Interviewer: The target is a glyoxalase from a Mycobacteriales bacterium: MPTMVFPNLPVRNVAAARAFYTDLGFAINEDFSNENAVCVVVTDNVCVMAVDSEFFLSNTTKALADTKHVIGGALAIALESRAAVDKLVDAALASGGTQATPTTEMEGFYSRNFYDLDGHQWDVLHMG

The starting nanobody, numbered sequentially along its chain: QVQLQESGGGLVQAGGSLRLSCAASGSTYGFLYSGWYRQAPGKEREFVAGIVYFGLIYYADSVKGRFTISRDNAKNTVYLQMNSLKPEDTAVYYCAVVERRRTGGRGGPVKTYAYWGQGTQVTVSS

Predicted structure:
């Protein structure tokens, strides 16, 4: 079977995170979702888990990063068109996300970004 | 500040191969994106191939399967291996890079800079 990746992102409010990612147009895998976690489908092999922060902390001995001031990682997603990039990022910014760095635009490469409601960075790009 | 030098162009018969190099100097942090572009006489510049810092690569349909972009981070050099060359590939080939820098010290704003090379001529004879 293929390798699968489940990036776990701690969130302060699971219901708010569900609404945010649904507004961005992501499908939710209900079989893997509950009150403590939402499974956001990115591809057949990649699902982002938006996980209640207290539950996330129960699985580690380290303190939760304060994403208002520090960054621990970023996710990059490549989409089929500049329009798809704009659709995703515009929806994120309209739903409470914020822009992290300036848009990069040149022939063959288009990159935008946002922080989600919990300060996790997404880079959204198109090549072509 | 960043300077790009392309090399490896020249005259080749159809079906032949060339390897272009784009050596960069003056970069502090490496490149978010590196790309190859080409411009044939009387035509607009077009995208050929690109690579982002984490390794995602994309090719224009006209070169897919024949050209390969690659990168040597230690040498700050990006390459374009061009195989099965056709007369339609005749053009001046340019490399371009994008760099982000934090300006004004720690906590300062991030700015994006694009740099272009001077170009190298590739001529494919029938």
């Amino acid at each position: 079977m293929p390798t699968m990746v489940f990036p776990n992102l701690p969130v302060r409010n699971v219901a708010a995170a569900r609404a945010f990612y649904t507004d961005l147009g992501f499908a939710i895998n209900e079989d893997f979702s509950n009150e403590n976690a939402v499974c956001v489908v990115v591809t057949d092999n990649v699902c982002v888990m938006a996980v209640d922060s207290e539950f996330f902390l129960s699985n580690t001995t380290k303190a939760l990063a304060d994403t208002k001031h520090v960054i621990g990682g970023a996710l990059a997603i490549a989409l089929e068109s500049r329009a798809a990039v704009d659709k995703l990022v515009d929806a994120a910014l309209a739903s409470g996300g914020t822009q992290a760095t300036p848009t990069t635009e040149m022939e063959g490469f288009y990159s935008r970004n946002f922080y989600d409601l919990d300060g996790h960075q997404w880079d959204v790009l198109h090549m072509g | 500040q960043v300077q790009l030098q392309e090399s490896g162009g020249g005259l080749v018969q159809a079906g032949g191969s060339l390897r272009l190099s784009c050596a960069a100097s003056g970069s502090t942090y490496g490149f978010l994106y590196s790309g190859w572009y080409r411009q044939a006489p009387g035509k607009e510049r077009e995208f050929v191939a690109g690579i982002v810092y984490f390794g995602l690569i994309y090719y224009a349909d006209s070169v897919k399967g024949r050209f390969t972009i690659s990168r040597d981070n230690a040498k700050n050099t990006v390459y374009l291996q061009m195989n099965s060359l056709k007369p339609e590939d005749t053009a001046v080939y340019y490399c371009a890079v994008v760099e982000r820098r934090r300006t004004g010290g720690r906590g300062g704003p991030v700015k994006t800079y694009a740099y272009w090379g001077q170009g190298t001529q590739v001529t494919v004879s029938s």

Designer: Nothing here is measured; structures and outcomes alike are computed predictions.

Interviewer: Is L56G tolerated without loss of affinity?

Designer: No, predicted affinity falls sharply. Leu56 in CDR2 rests against target Met127, and the glycine variant has no reliable pose. Removing the side chain probably strips away useful hydrophobic packing.

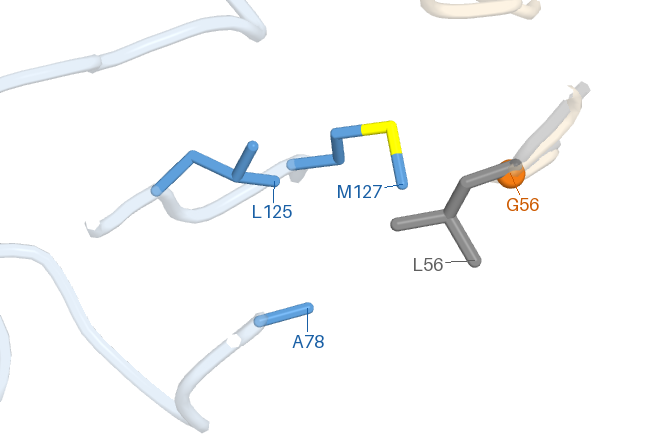
L56G near target Ala78, Leu125 and Met127, with the old side chain gray, the new orange and target residues blue. Each close-up shows one of several predicted models, with close polar atoms joined by dashes; some don't hold up in repeat predictions, and the text doesn't count them.

Interviewer: How does G50W affect the favorability of binding?

Designer: It goes far down in the prediction. Gly50 in CDR2 only grazes target Met127. With tryptophan the model cannot place the binder confidently, perhaps because the ring has no room.

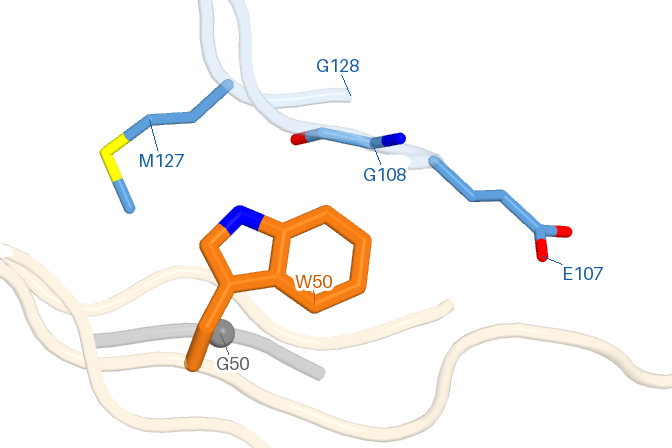
G50W near target Glu107, Gly108, Met127 and Gly128.

Interviewer: Which way does binding move with Y33R and F54L?

Designer: Steeply downward, as modelled, with no dependable pose. Tyr33 in CDR1 lies against target Met106, Phe109 and Met127, while Phe54 in CDR2 covers target Ala76 and Leu125. Two aromatic rings leave nonpolar surfaces together, so either loss could be responsible.

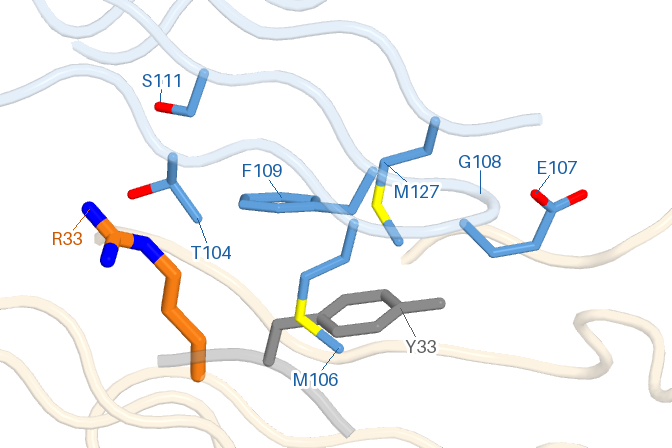
Y33R near target Met106, Phe109 and Met127.

Interviewer: Does L32S with V110W bind better or worse than the reference?

Designer: Much worse, by prediction, and the pose is uncertain. Leu32 in CDR1 contacts target Phe109, and Val110 in CDR3 brushes target Pro102. Serine may give up hydrophobic contact, or tryptophan may disturb its loop.

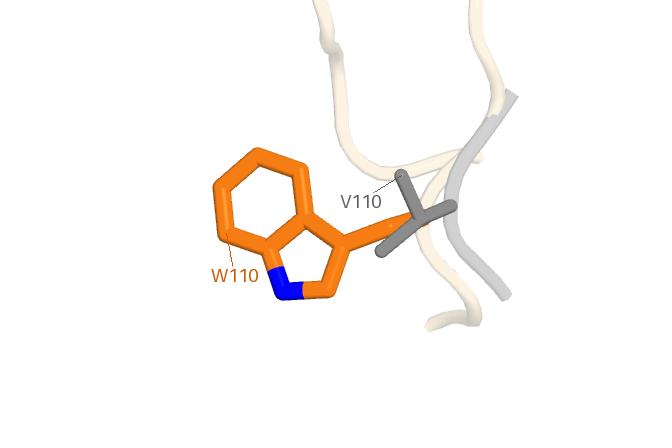
V110W, with no target residue close enough to draw.

Interviewer: What do V52L and R100Y do to the strength of the complex?

Designer: They are predicted to weaken it. Val52 in CDR2 sits against target Phe109 and Met127, and Arg100 in CDR3 hydrogen-bonds to target Thr101 and Thr104. Without a trustworthy new pose, the contacts cannot say which mutation hurts.

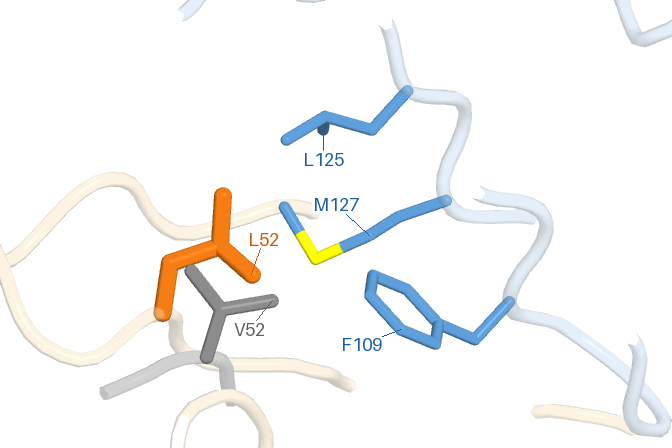
V52L near target Phe109, Leu125 and Met127.

Interviewer: After V98I, how well does the nanobody bind?

Designer: Probably better than before. Val98 in CDR3 touches target Thr104 and Met106; isoleucine keeps both and reaches target Phe109. The binder's Tyr37 and Ala96 also gain contact with Met106. The extra carbon seems to fill out a hydrophobic cluster, and this becomes the reference.

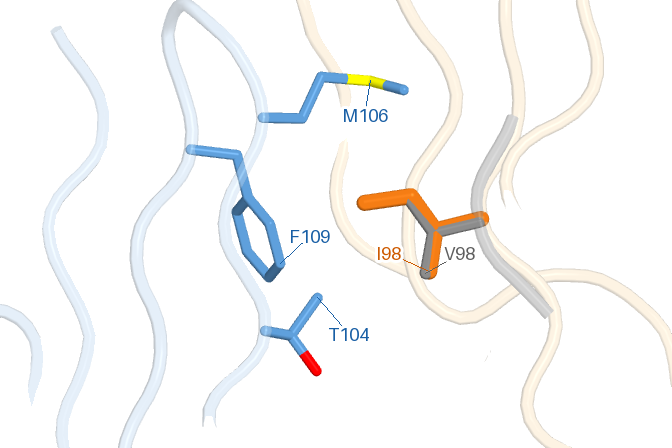
V98I near target Thr104, Met106 and Phe109.

Interviewer: Is R100L tolerated?

Designer: Yes, with predicted affinity about unchanged. Arginine's hydrogen bonds to target Thr101, Thr104 and the Pro102 backbone disappear, and leucine only skims the threonines. The binder's Val110 settles against Pro102, which may compensate. The reference keeps Arg100.

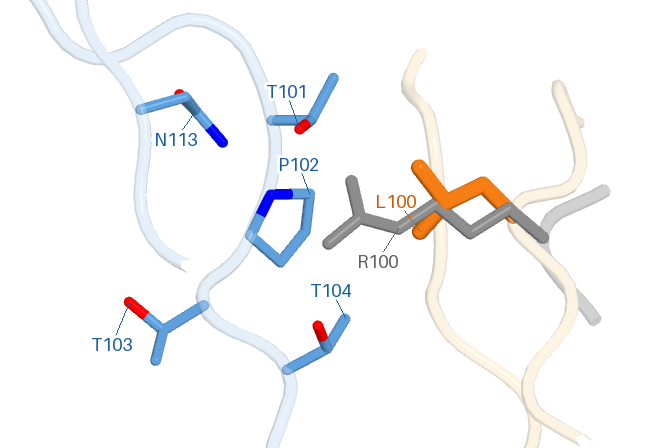
R100L near target Thr101, Pro102 and Thr104.

Interviewer: How do Y33S and Y58V affect the favorability of binding?

Designer: It drops greatly in the model. Of Tyr33's three target partners, serine retains only Phe109. In CDR2, Tyr58 touches target Met127 and Gly128, and valine only Met127. Framework Phe47 shifts toward those two and loses target Glu107. A hollow left by Tyr33's ring is a plausible cause, though the mutations come together.

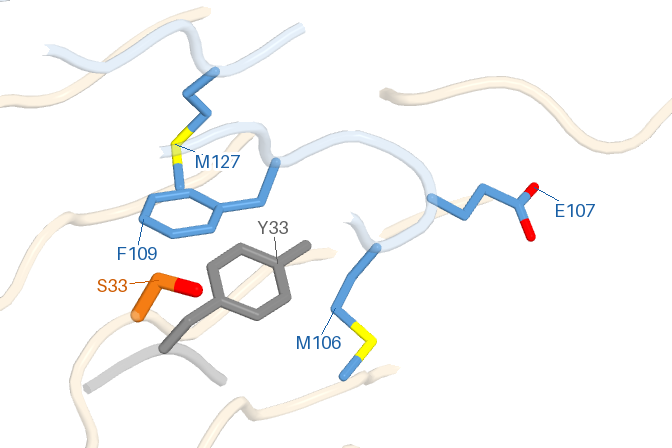
Y33S near target Met106, Phe109 and Met127.

Interviewer: In which direction do F54V and Y58W move binding?

Designer: Far downward, computationally, with no credible pose. Valine may be too short to replace Phe54 against target Ala76 and Leu125, or tryptophan too bulky beside target Met127 and Gly128.

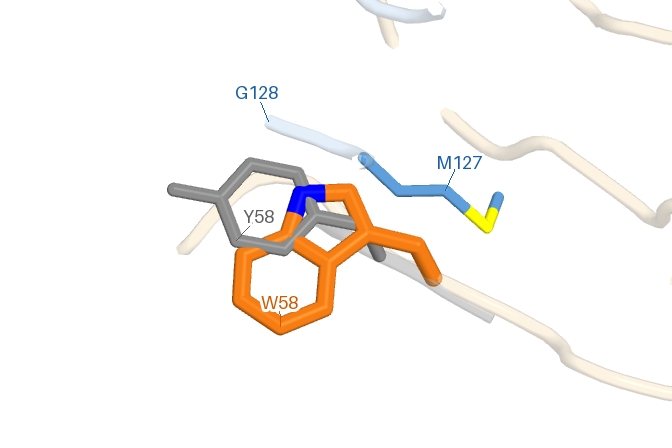
Y58W near target Met127 and Gly128.

Interviewer: Is F54H alone better or worse than the reference?

Designer: Predicted binding is far worse, and the binder finds no settled position. Histidine keeps a ring but is smaller and more polar, which suggests that target Ala76 and Leu125 want phenylalanine's broad, greasy face.

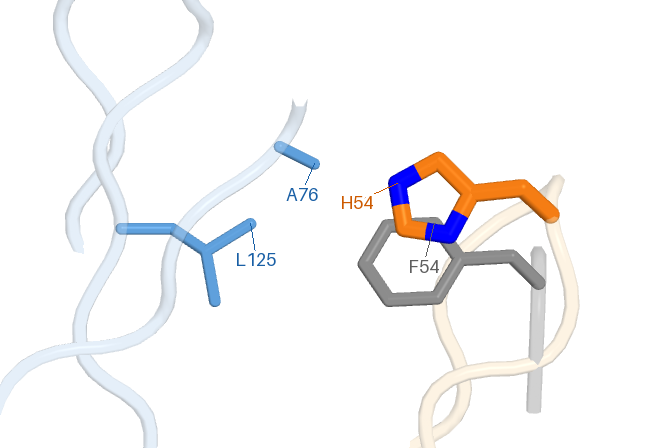
F54H near target Ala76 and Leu125.

Interviewer: What do L56A and R100S do to the complex?

Designer: They weaken it in the prediction. Ala56 hardly reaches target Met127, and Ser100 loses arginine's hydrogen bonds with no lasting contact in return. The binder's Tyr53 gains a hydrogen bond to target Asp123, but its Leu32 leaves target Phe109. Since glycine at 56 also fares badly, I suspect the shortened leucine contributes.

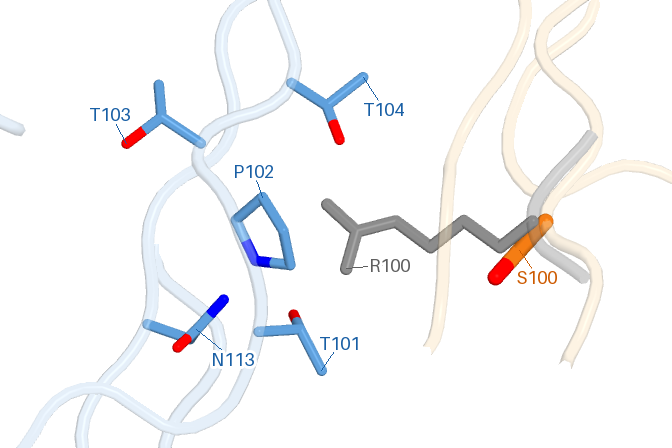
R100S near target Thr101, Pro102 and Thr104.

Interviewer: How well does it bind after T112A and A114I?

Designer: Probably better. Both sit in CDR3. Ala112 relinquishes most of threonine's contact with target Thr104, while Ile114 presses against target Met106, which alanine scarcely reached. Burying more methionine may explain the gain, though neither mutation is isolated. Both enter the reference.

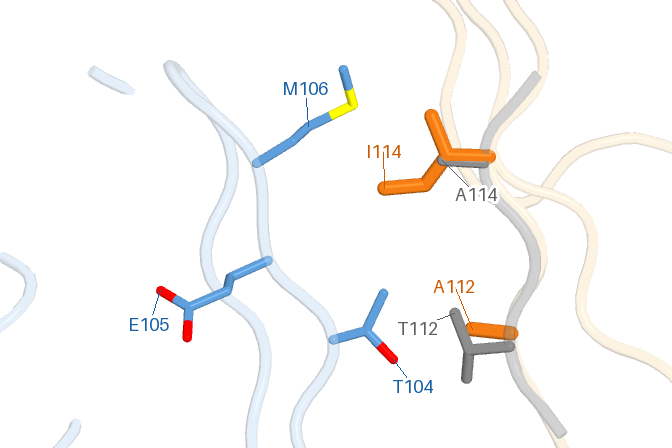
T112A and A114I near target Thr104, Glu105 and Met106.

Interviewer: Is Y33R tolerated by itself?

Designer: No, predicted affinity plunges and no convincing pose remains. This replaces Tyr33's packing against target Met106, Phe109 and Met127 with no second mutation to blame. A charged side chain seems poorly suited to that hydrophobic patch.

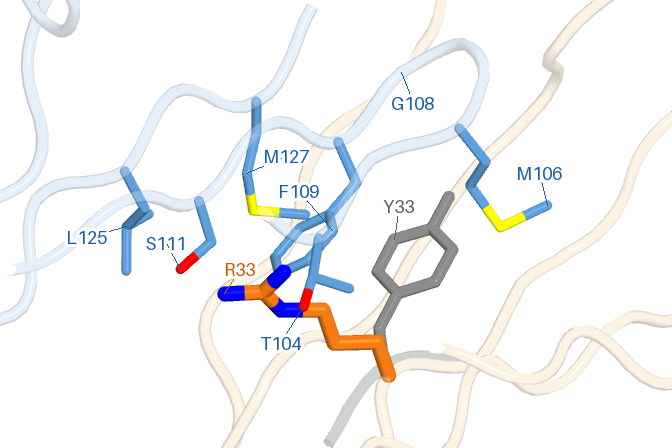
Y33R, laid onto the reference pose, near target Met106, Phe109 and Met127.

Interviewer: How is favorability affected by Y58S with R100L?

Designer: It goes up in the model, and both are carried forward. Ser58 keeps target Met127 but releases Gly128. Leu100 forgoes the hydrogen bond to target Thr104, while the binder's Val110 gains target Pro102 and its Ala96 regains target Met106. R100L alone was neutral on an earlier reference, hinting at serine or the combination, but the contacts don't clearly explain the gain.

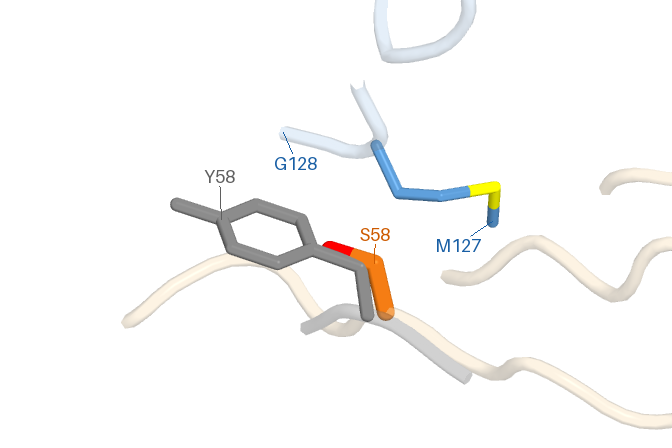
Y58S near target Met127 and Gly128.

Interviewer: Which way does binding go with I51V and V52K?

Designer: Sharply downward, as computed. CDR2 position 51 stays marginal to target Met127. Lys52 keeps target Phe109 but trades Met127 for Leu125, which the binder's Phe54 loses. A long, charged side chain intruding on nonpolar packing is the likelier culprit.

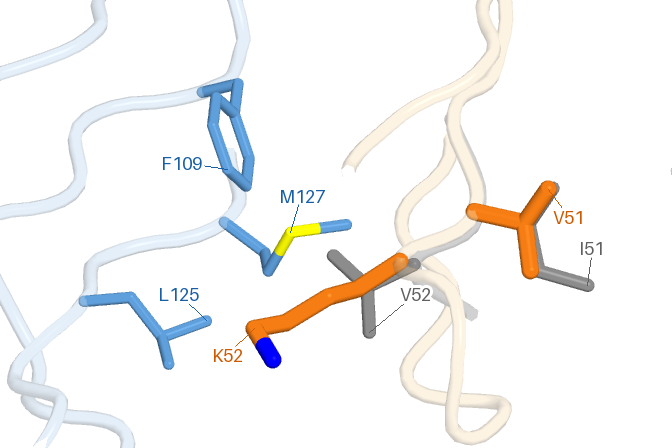
I51V and V52K near target Phe109, Leu125 and Met127.

Interviewer: Is Y33F with A112V better or worse than the reference?

Designer: Worse, according to the prediction. Phe33 keeps target Met106 and Phe109 and adds Met127, while Val112 sits more firmly against target Pro102 and Thr104 than alanine does. The contacts don't explain the decline; added packing need not mean a better fit.

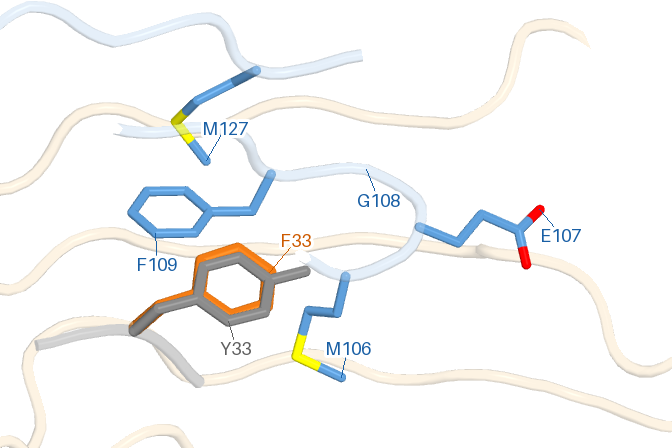
Y33F near target Met106, Phe109 and Met127.

Interviewer: What do S58N and L100R do to the complex?

Designer: They are expected to weaken it. Asn58 adds a hydrogen bond to the backbone of target Met127, and Arg100 restores one to target Thr104. However, the binder's Ala96 loses target Met106 and its Val110 loses target Pro102. The new bonds may not repay that lost packing.

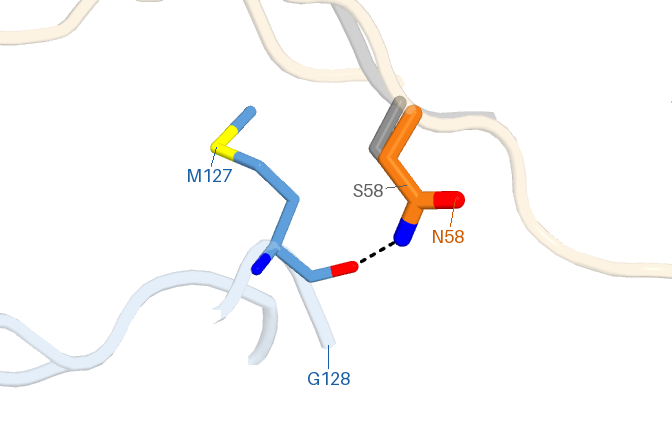
S58N near target Met127 and Gly128.

Interviewer: Which design comes out best overall?

Designer: The one carrying Y58S, V98I, R100L, T112A and A114I. It has a confident modelled interface and is predicted to bind far better than the start: QVQLQESGGGLVQAGGSLRLSCAASGSTYGFLYSGWYRQAPGKEREFVAGIVYFGLISYADSVKGRFTISRDNAKNTVYLQMNSLKPEDTAVYYCAVIELRRTGGRGGPVKAYIYWGQGTQVTVSS

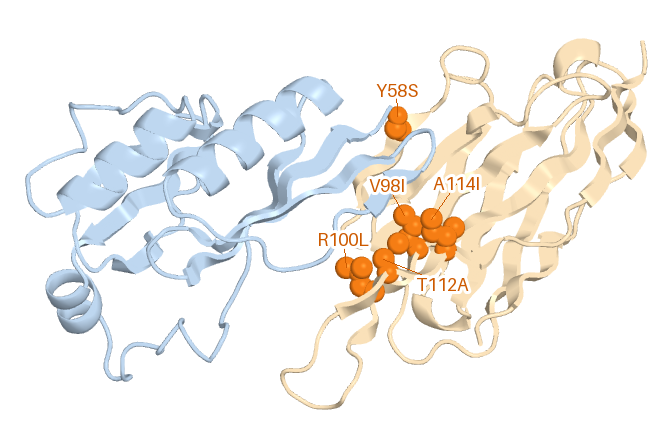
The final complex, with the target pale blue, the binder pale orange and side chains differing from the start as orange spheres.

Interviewer: What does this target want from a binder?

Designer: The predictions favor close hydrophobic packing on its strand residues. Target Met106 is surrounded by the binder's Tyr33, Tyr37, Ala96, Ile98, Ile114 and Trp116. Isoleucine at 98 is the one individually demonstrated gain in the modelling; isoleucine at 114 comes paired with alanine at 112. Target Phe109 takes Leu32, Tyr33, Val52 and Ile98, while target Met127 takes Val52, Leu56 and Ser58. Framework Tyr37 and Phe47 hold the target's Glu107 loop.

On the binder, the predictions favor keeping tyrosine at 33, phenylalanine at 54 against target Ala76 and Leu125, leucine at 56 and probably valine at 52. Serine at 58 and leucine at 100 do well together. They argue against great bulk at 50, charge at 33 and probably 52, a polar ring at 54, shortening 56, and trading packing for extra hydrogen bonds.